Substitutions in a minibinder against a ToxN/AbiQ family toxin

A surface rich in lysine and arginine poses an awkward chemical problem. Its side chains are flexible, charged at the tip and greasy along the stem, and a binder must compete with water for them. The site on this target, a ToxN/AbiQ family toxin from a type III toxin-antitoxin system of Bacillota, mixed such residues with aromatic rings and exposed loop backbone.

Target sequence: MIYQEGYVYHIKDEYFEKVRDSNLMQNKEGGTYRPTFYCLRDNKTSLLWMVPLSSRVEKFKAIHDKQVTKYGKCLTIVLGEFDGKEAAFLLQNMFPIRDYYLDHIHTRNNNPVPVKHSIHKEVTTRMKKIRQLHSRGKKVVFPDIDRLEQIMLAEVKDNAAE

Starting minibinder, 85 residues: SNYTDKERRYIKEMIKEIRQLQDQYESLIADSGGAAKQKLADSKARKAAVEQMFADGDAAKDVLKSAEALIVDLSDLIQDEFLAN

The predicted pose of the binder on its target:
Amino acid sequence: MIYQEGYVYHIKDEYFEKVRDSNLMQNKEGGTYRPTFYCLRDNKTSLLWMVPLSSRVEKFKAIHDKQVTKYGKCLTIVLGEFDGKEAAFLLQNMFPIRDYYLDHIHTRNNNPVPVKHSIHKEVTTRMKKIRQLHSRGKKVVFPDIDRLEQIMLAEVKDNAAE
Amino acid sequence: SNYTDKERRYIKEMIKEIRQLQDQYESLIADSGGAAKQKLADSKARKAAVEQMFADGDAAKDVLKSAEALIVDLSDLIQDEFLAN
Repeated sequence: MIYQEGYVYHIKDEYFEKVRDSNLMQNKEGGTYRPTFYCLRDNKTSLLWMVPLSSRVEKFKAIHDKQVTKYGKCLTIVLGEFDGKEAAFLLQNMFPIRDYYLDHIHTRNNNPVPVKHSIHKEVTTRMKKIRQLHSRGKKVVFPDIDRLEQIMLAEVKDNAAE
Repeated sequence: SNYTDKERRYIKEMIKEIRQLQDQYESLIADSGGAAKQKLADSKARKAAVEQMFADGDAAKDVLKSAEALIVDLSDLIQDEFLAN
């Protein structure tokens, strides 16, 4: 399977068991796998940066709208439609993975469903800003993304040394 | 007074989210004055109140409403630190 930026995937439970970061969102929402957006591939590391979706839209809309009213924007939540349903894209819960951990792509009638281009662009812009703040030592994401990245890079190195 | 599995899970998830936001806010205000640190302390007392409501078996809607209000307020405090330029 060829994995593409701009699409939504389910993640293998194996990733969460490997990294054991209690600050990651649960891989299931209501008994089904959580849809997770493949936002961009880091060209330096070849790791995939993922943004989980939440169906708890009314809660996240309350946070989002208050910040938009007060500041003109909300850095950490992107609201949008995905596959005919409202969803929240949760940037504070982003995490890096190897493509090995992608289980399968989200489809409707056997066709992969892309995230709308405008939403993908907005999430990408926000992700880059958040990663910049993180690199300056600001705590802007919940998981330990530096540790997660190191675990994934160690696996890449181990596989290349076969 | 008993919670369903779904209600218990959501309440625990929101309490975890409150802690995550408090950890974030604490990090952002490390060099701030006492006013910001007092806001963090107040949020900890509010979190403890939510936890007490949960332990007391209060109606799930009331526990969730209290937790959500605190999440919204913490999110605002965090955004103030990011965008107070």

All structures and binding outcomes here were predicted by computation, and none was measured.

The binder met the target with helices 1 and 3. Helix 1 lay mainly against loops bearing target N23, R56, K139 and F142, while helix 3 followed the target's helical stretch from K59 to Y71. Each variant was made from the working design, meaning the best so far, and compared with it.

1. D23N probably impaired binding severely, according to the prediction. Binder D23, on helix 1, had only grazed target K139, yet with asparagine the binder could not be placed reliably. The two side chains are similar in size, so lost attraction to the basic surface was a plausible cause, though direct contacts explained little.

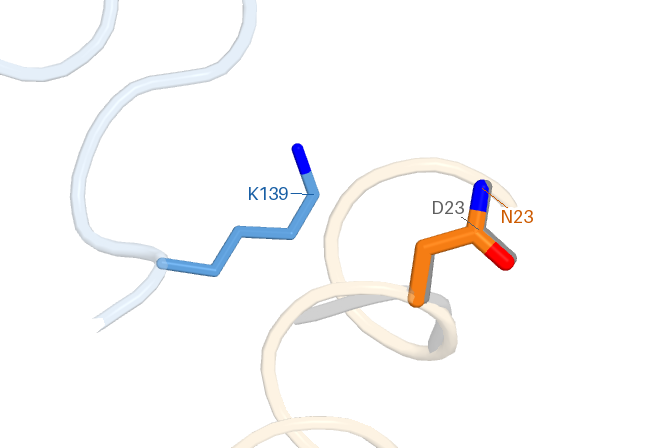
D23N laid onto the earlier pose near target K139, with the old side chain gray, the new one orange and target residues blue. Each close-up shows one of several predicted models, with close polar atoms joined by dashes; the text counts only contacts that most of the models share.

2. When L83A was introduced, the modelled complex with the target was far weaker. Binder L83, near the end of helix 3, had rested against target Y71, and the variant had no convincing bound arrangement. Alanine was presumably too short to cover the ring.

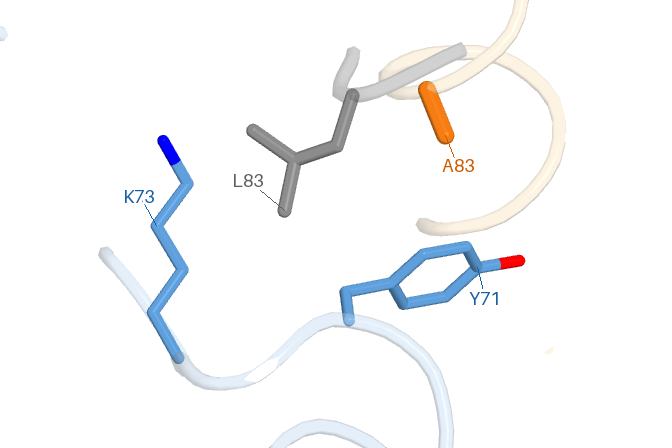
L83A with target Y71 and K73.

3. D76K was a large predicted loss for binding. Binder D76, on helix 3, had lain against target K66 and formed a salt bridge with it. Reversing the charge left the binding geometry uncertain, perhaps because the new lysine was repelled by K66 and nearby target K70.

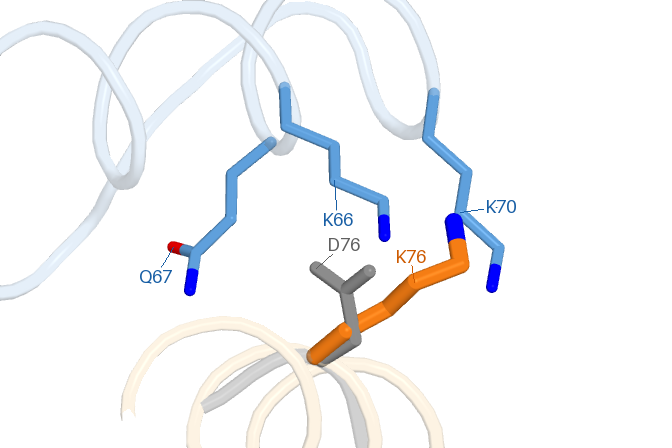
D76K laid onto the earlier pose, with target K66, Q67 and K70.

4. M14Q in the binder was expected to lower affinity for the target sharply. M14, on helix 1, had only brushed target R56 and K59, but glutamine yielded no dependable complex. Such marginal contacts did not account for the size of the effect.

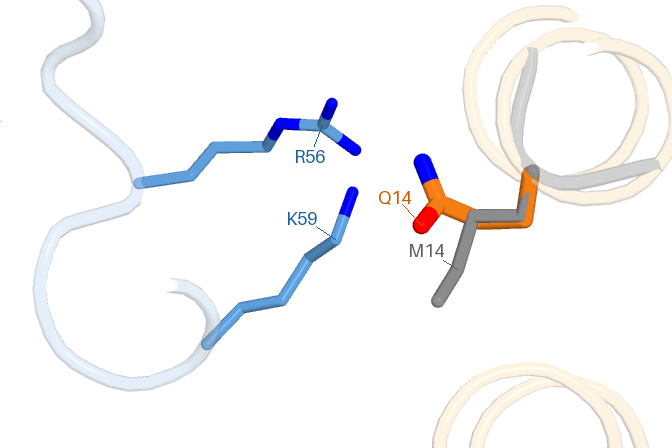
M14Q laid onto the earlier pose, with target R56 and K59.

5. E17H probably improved binding greatly, as modelled, and entered the working design. Binder E17, on helix 1, had formed salt bridges with target R56 and K59. Histidine instead hydrogen-bonded to K59 and nestled against target K59, F60 and F142. Elsewhere, binder V72 gained contact with target A62, while binder E68 lost its packing against K59. A polar ring seemed to suit this partly aromatic patch better than a carboxylate, which is costly to shield from water.

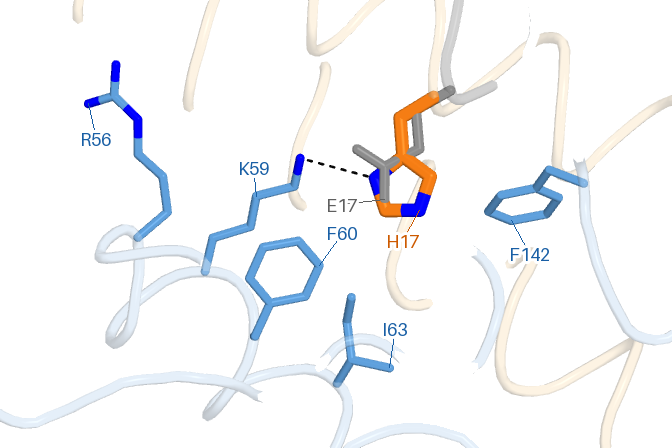
E17H with target R56, K59, F60, I63 and F142.

6. When Q79E was introduced, the predicted complex was much weaker. Binder Q79, on helix 3, had leaned on target Y71, and with glutamate no trustworthy placement emerged. The shape had hardly changed, suggesting that a charge was poorly tolerated beside this ring, even on a basic surface.

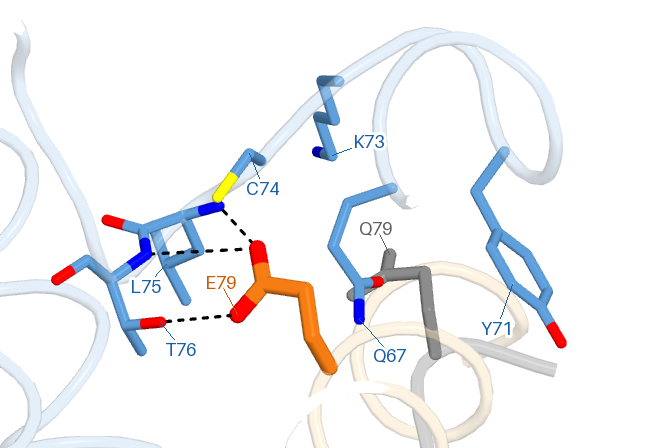
Q79E with target Q67, Y71 and K73 through T76.

7. L28R was a heavy loss for computed binding. Binder L28, on helix 1, had sat at the fringe of target K138 and K139, and arginine left the binder's position unresolved. Repulsion from those lysines was a reasonable explanation, although the leucine may also have supported the binder's own fold.

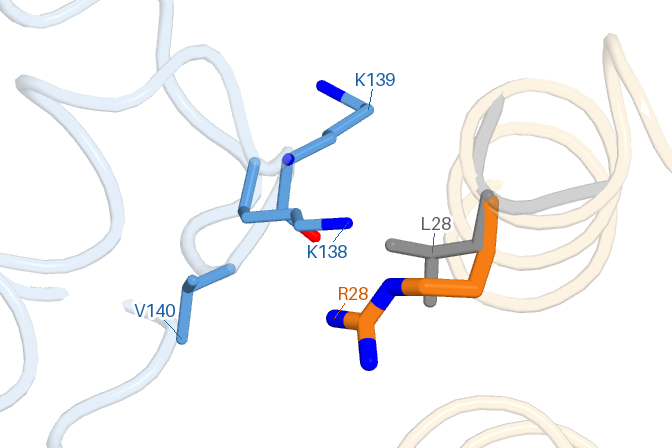
L28R laid onto the earlier pose, with target K138, K139 and V140.

8. Q24N in the binder was expected to lower affinity greatly. Q24, on helix 1, had hydrogen-bonded to target Q92 and the backbone of target K139, while also lying against that lysine. The variant could not be positioned with confidence. Asparagine carries the same amide on a chain one carbon shorter, so reach appeared to matter.

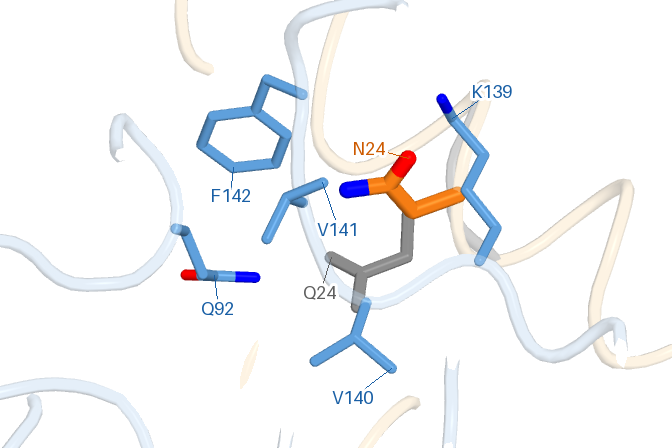
Q24N laid onto the earlier pose, with target Q92 and K139 through F142.

9. Q79F probably impaired binding badly, by the prediction. Where binder Q79 had touched target Y71, phenylalanine spread across target Q67, Y71, K73 and L75. However, binder H17 lost contact with target F60, and binder Q24 lost its hydrogen bond to target Q92. The bulky ring may have shifted the whole binder, gaining local packing at the expense of helix 1.

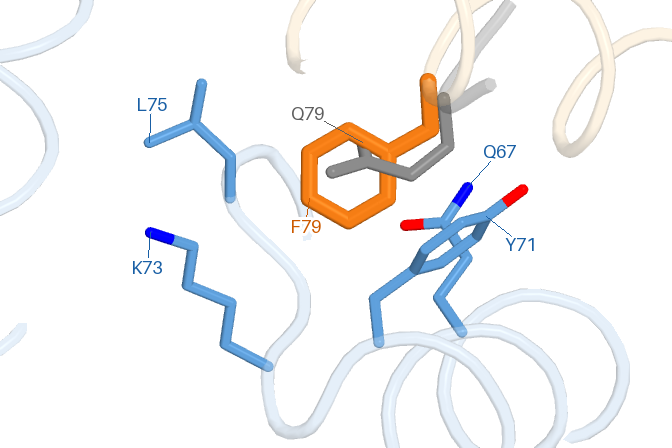
Q79F with target Q67, Y71, K73 and L75.

10. When M14D was introduced, the modelled complex was tighter, and the substitution joined E17H in the working design. Binder M14 had by now been resting against target K59, whereas aspartate formed salt bridges with both target R56 and K59. R56 also gained a backbone hydrogen bond with binder Y10 and a salt bridge with binder E68, and binder K16 settled against target N23. In exchange, binder H17 stopped packing against K59, and binder D73 lost its bridge to target K66. Charge seemed the likely benefit, since neutral glutamine had fared poorly here, although that was before E17H.

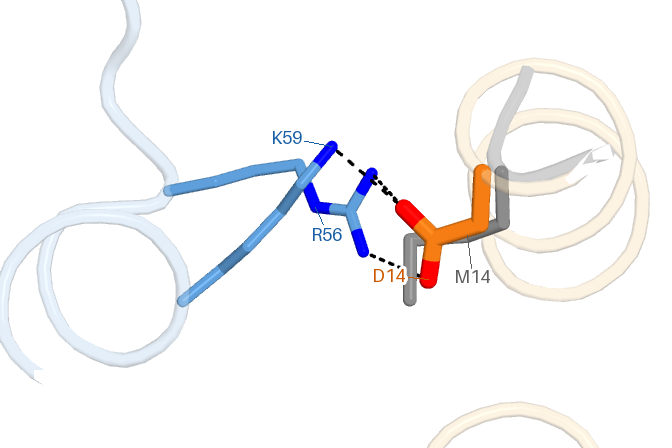
M14D with target R56 and K59.

11. Q79I was roughly binding-neutral in the prediction and was not kept. Binder Q79 now touched target Q67 and Y71, and isoleucine retained only Y71. Binder F82 gained contact with target K138, while the links from binder V72 to target A62 and binder S75 to Q67 disappeared. Taken with Q79E and Q79F, this suggested that the position needed an uncharged side chain of moderate size.

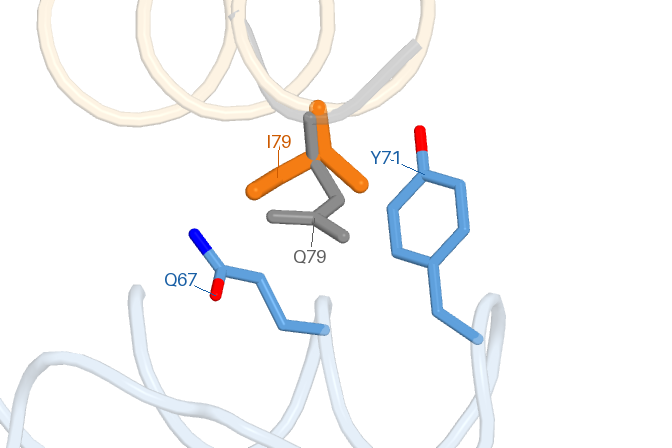
Q79I with target Q67 and Y71.

12. D76Q in the binder was expected to leave affinity essentially intact, and D76 stayed. Glutamine gave up the salt bridge to target K66 but preserved the packing against it and the backbone hydrogen bond with target Y71. The bridge thus looked dispensable in this design, and the damage from D76K more likely came from adding positive charge.

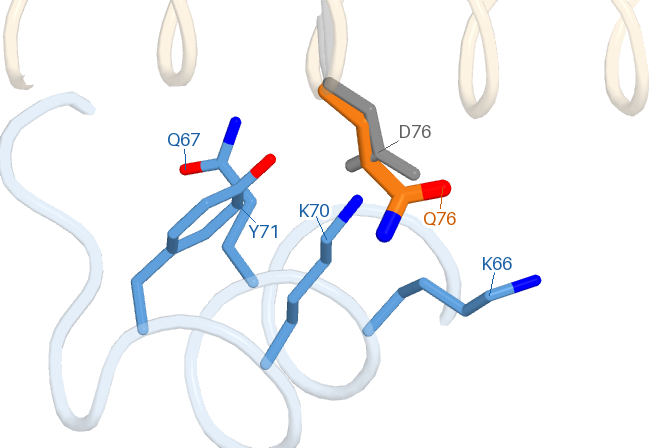
D76Q with target K66, Q67, K70 and Y71.

13. Q20T probably impaired binding, as computed. Binder Q20, on helix 1, had hydrogen-bonded to the side chain and backbone of target N23 and lain against target F142. Threonine touched both residues without those bonds. Hydrogen bonds from binder Q24 to target Q92 and binder S75 to target Q67 also vanished. New contacts, including one from binder R19 to the backbone of target S22, apparently could not make up for the shorter reach.

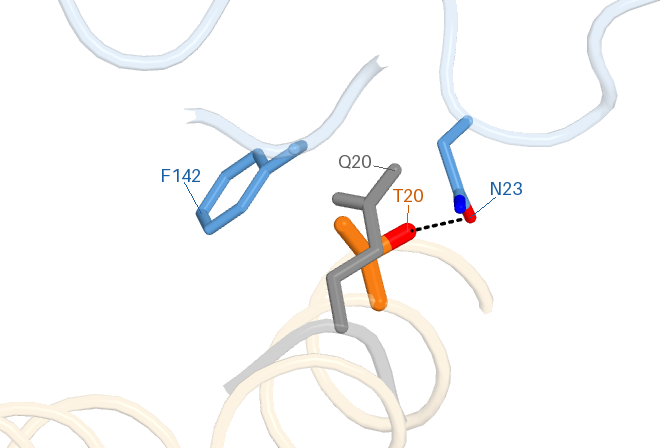
Q20T with target N23 and F142.

14. When S75V was introduced, the predicted complex was about as tight as before, so serine remained. Binder S75, on helix 3, had made a backbone hydrogen bond with target Q67, whereas valine pressed against target I63 and Q67. Binder F82 reached target K138, and binder V72 parted from target A62. The gains and losses seemed to cancel.

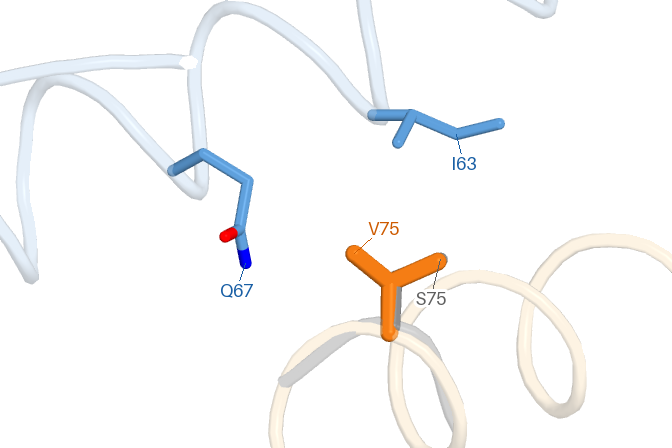
S75V with target I63 and Q67.

15. K47Y was predicted to be about binding-neutral and was not carried forward. Neither side chain at this position on binder helix 2 made lasting contact with the target, which likely explained the tolerance. Binder R19 lost its hydrogen bond to target N23 without evident cost.

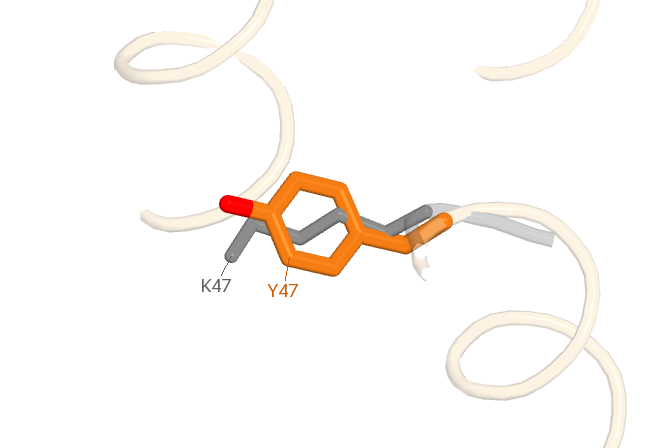
K47Y, with no target residue near enough to be drawn.

16. E68D in the binder was expected to leave affinity much the same, and E68 was retained. This helix 3 glutamate had formed a salt bridge with target R56 and lain against target K59, while the shorter aspartate scarcely reached either. Its contacts may have been redundant, because binder D14 engaged the same residues.

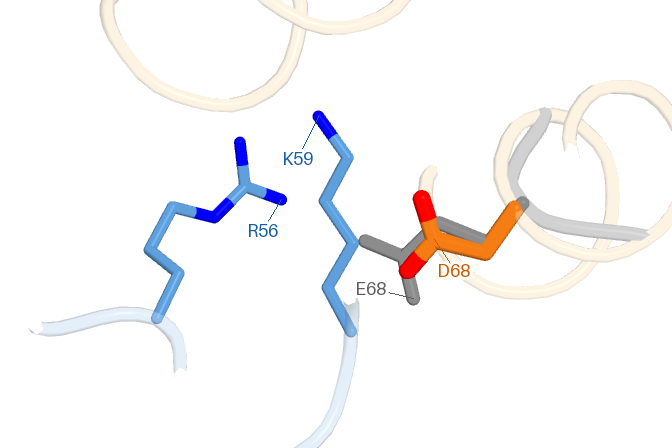
E68D with target R56 and K59.

The best design overall was E17H/M14D, which was predicted to bind far better than the start and had a confidently modelled interface.

Final sequence: SNYTDKERRYIKEDIKHIRQLQDQYESLIADSGGAAKQKLADSKARKAAVEQMFADGDAAKDVLKSAEALIVDLSDLIQDEFLAN

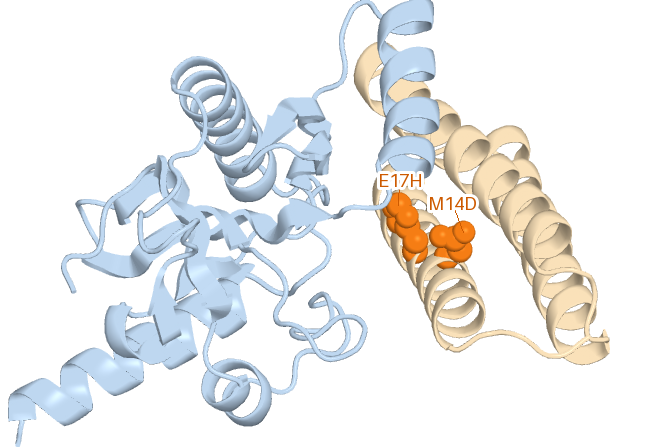
The final complex, with the target pale blue, the binder pale orange and the side chains of E17H/M14D as orange spheres.

On binder helix 1, the predictions favored aspartate at 14 facing target R56 and K59, and histidine at 17 against target F60 and F142. They favored glutamines at 20 and 24, long enough to hydrogen-bond to the target's loops, along with aspartate at 23 and leucine at 28. On helix 3, they favored covering target Y71 with leucine at 83 and a medium, uncharged side chain at 79. Binder positions 47, 68 and 75 tolerated the replacements tried, and 76 accepted either aspartate or glutamine. The changes to avoid, as modelled, were positive charge at 28 or 76, a neutral amide at 14 or 23, an acid or a large ring at 79, and shorter side chains at 20, 24 or 83.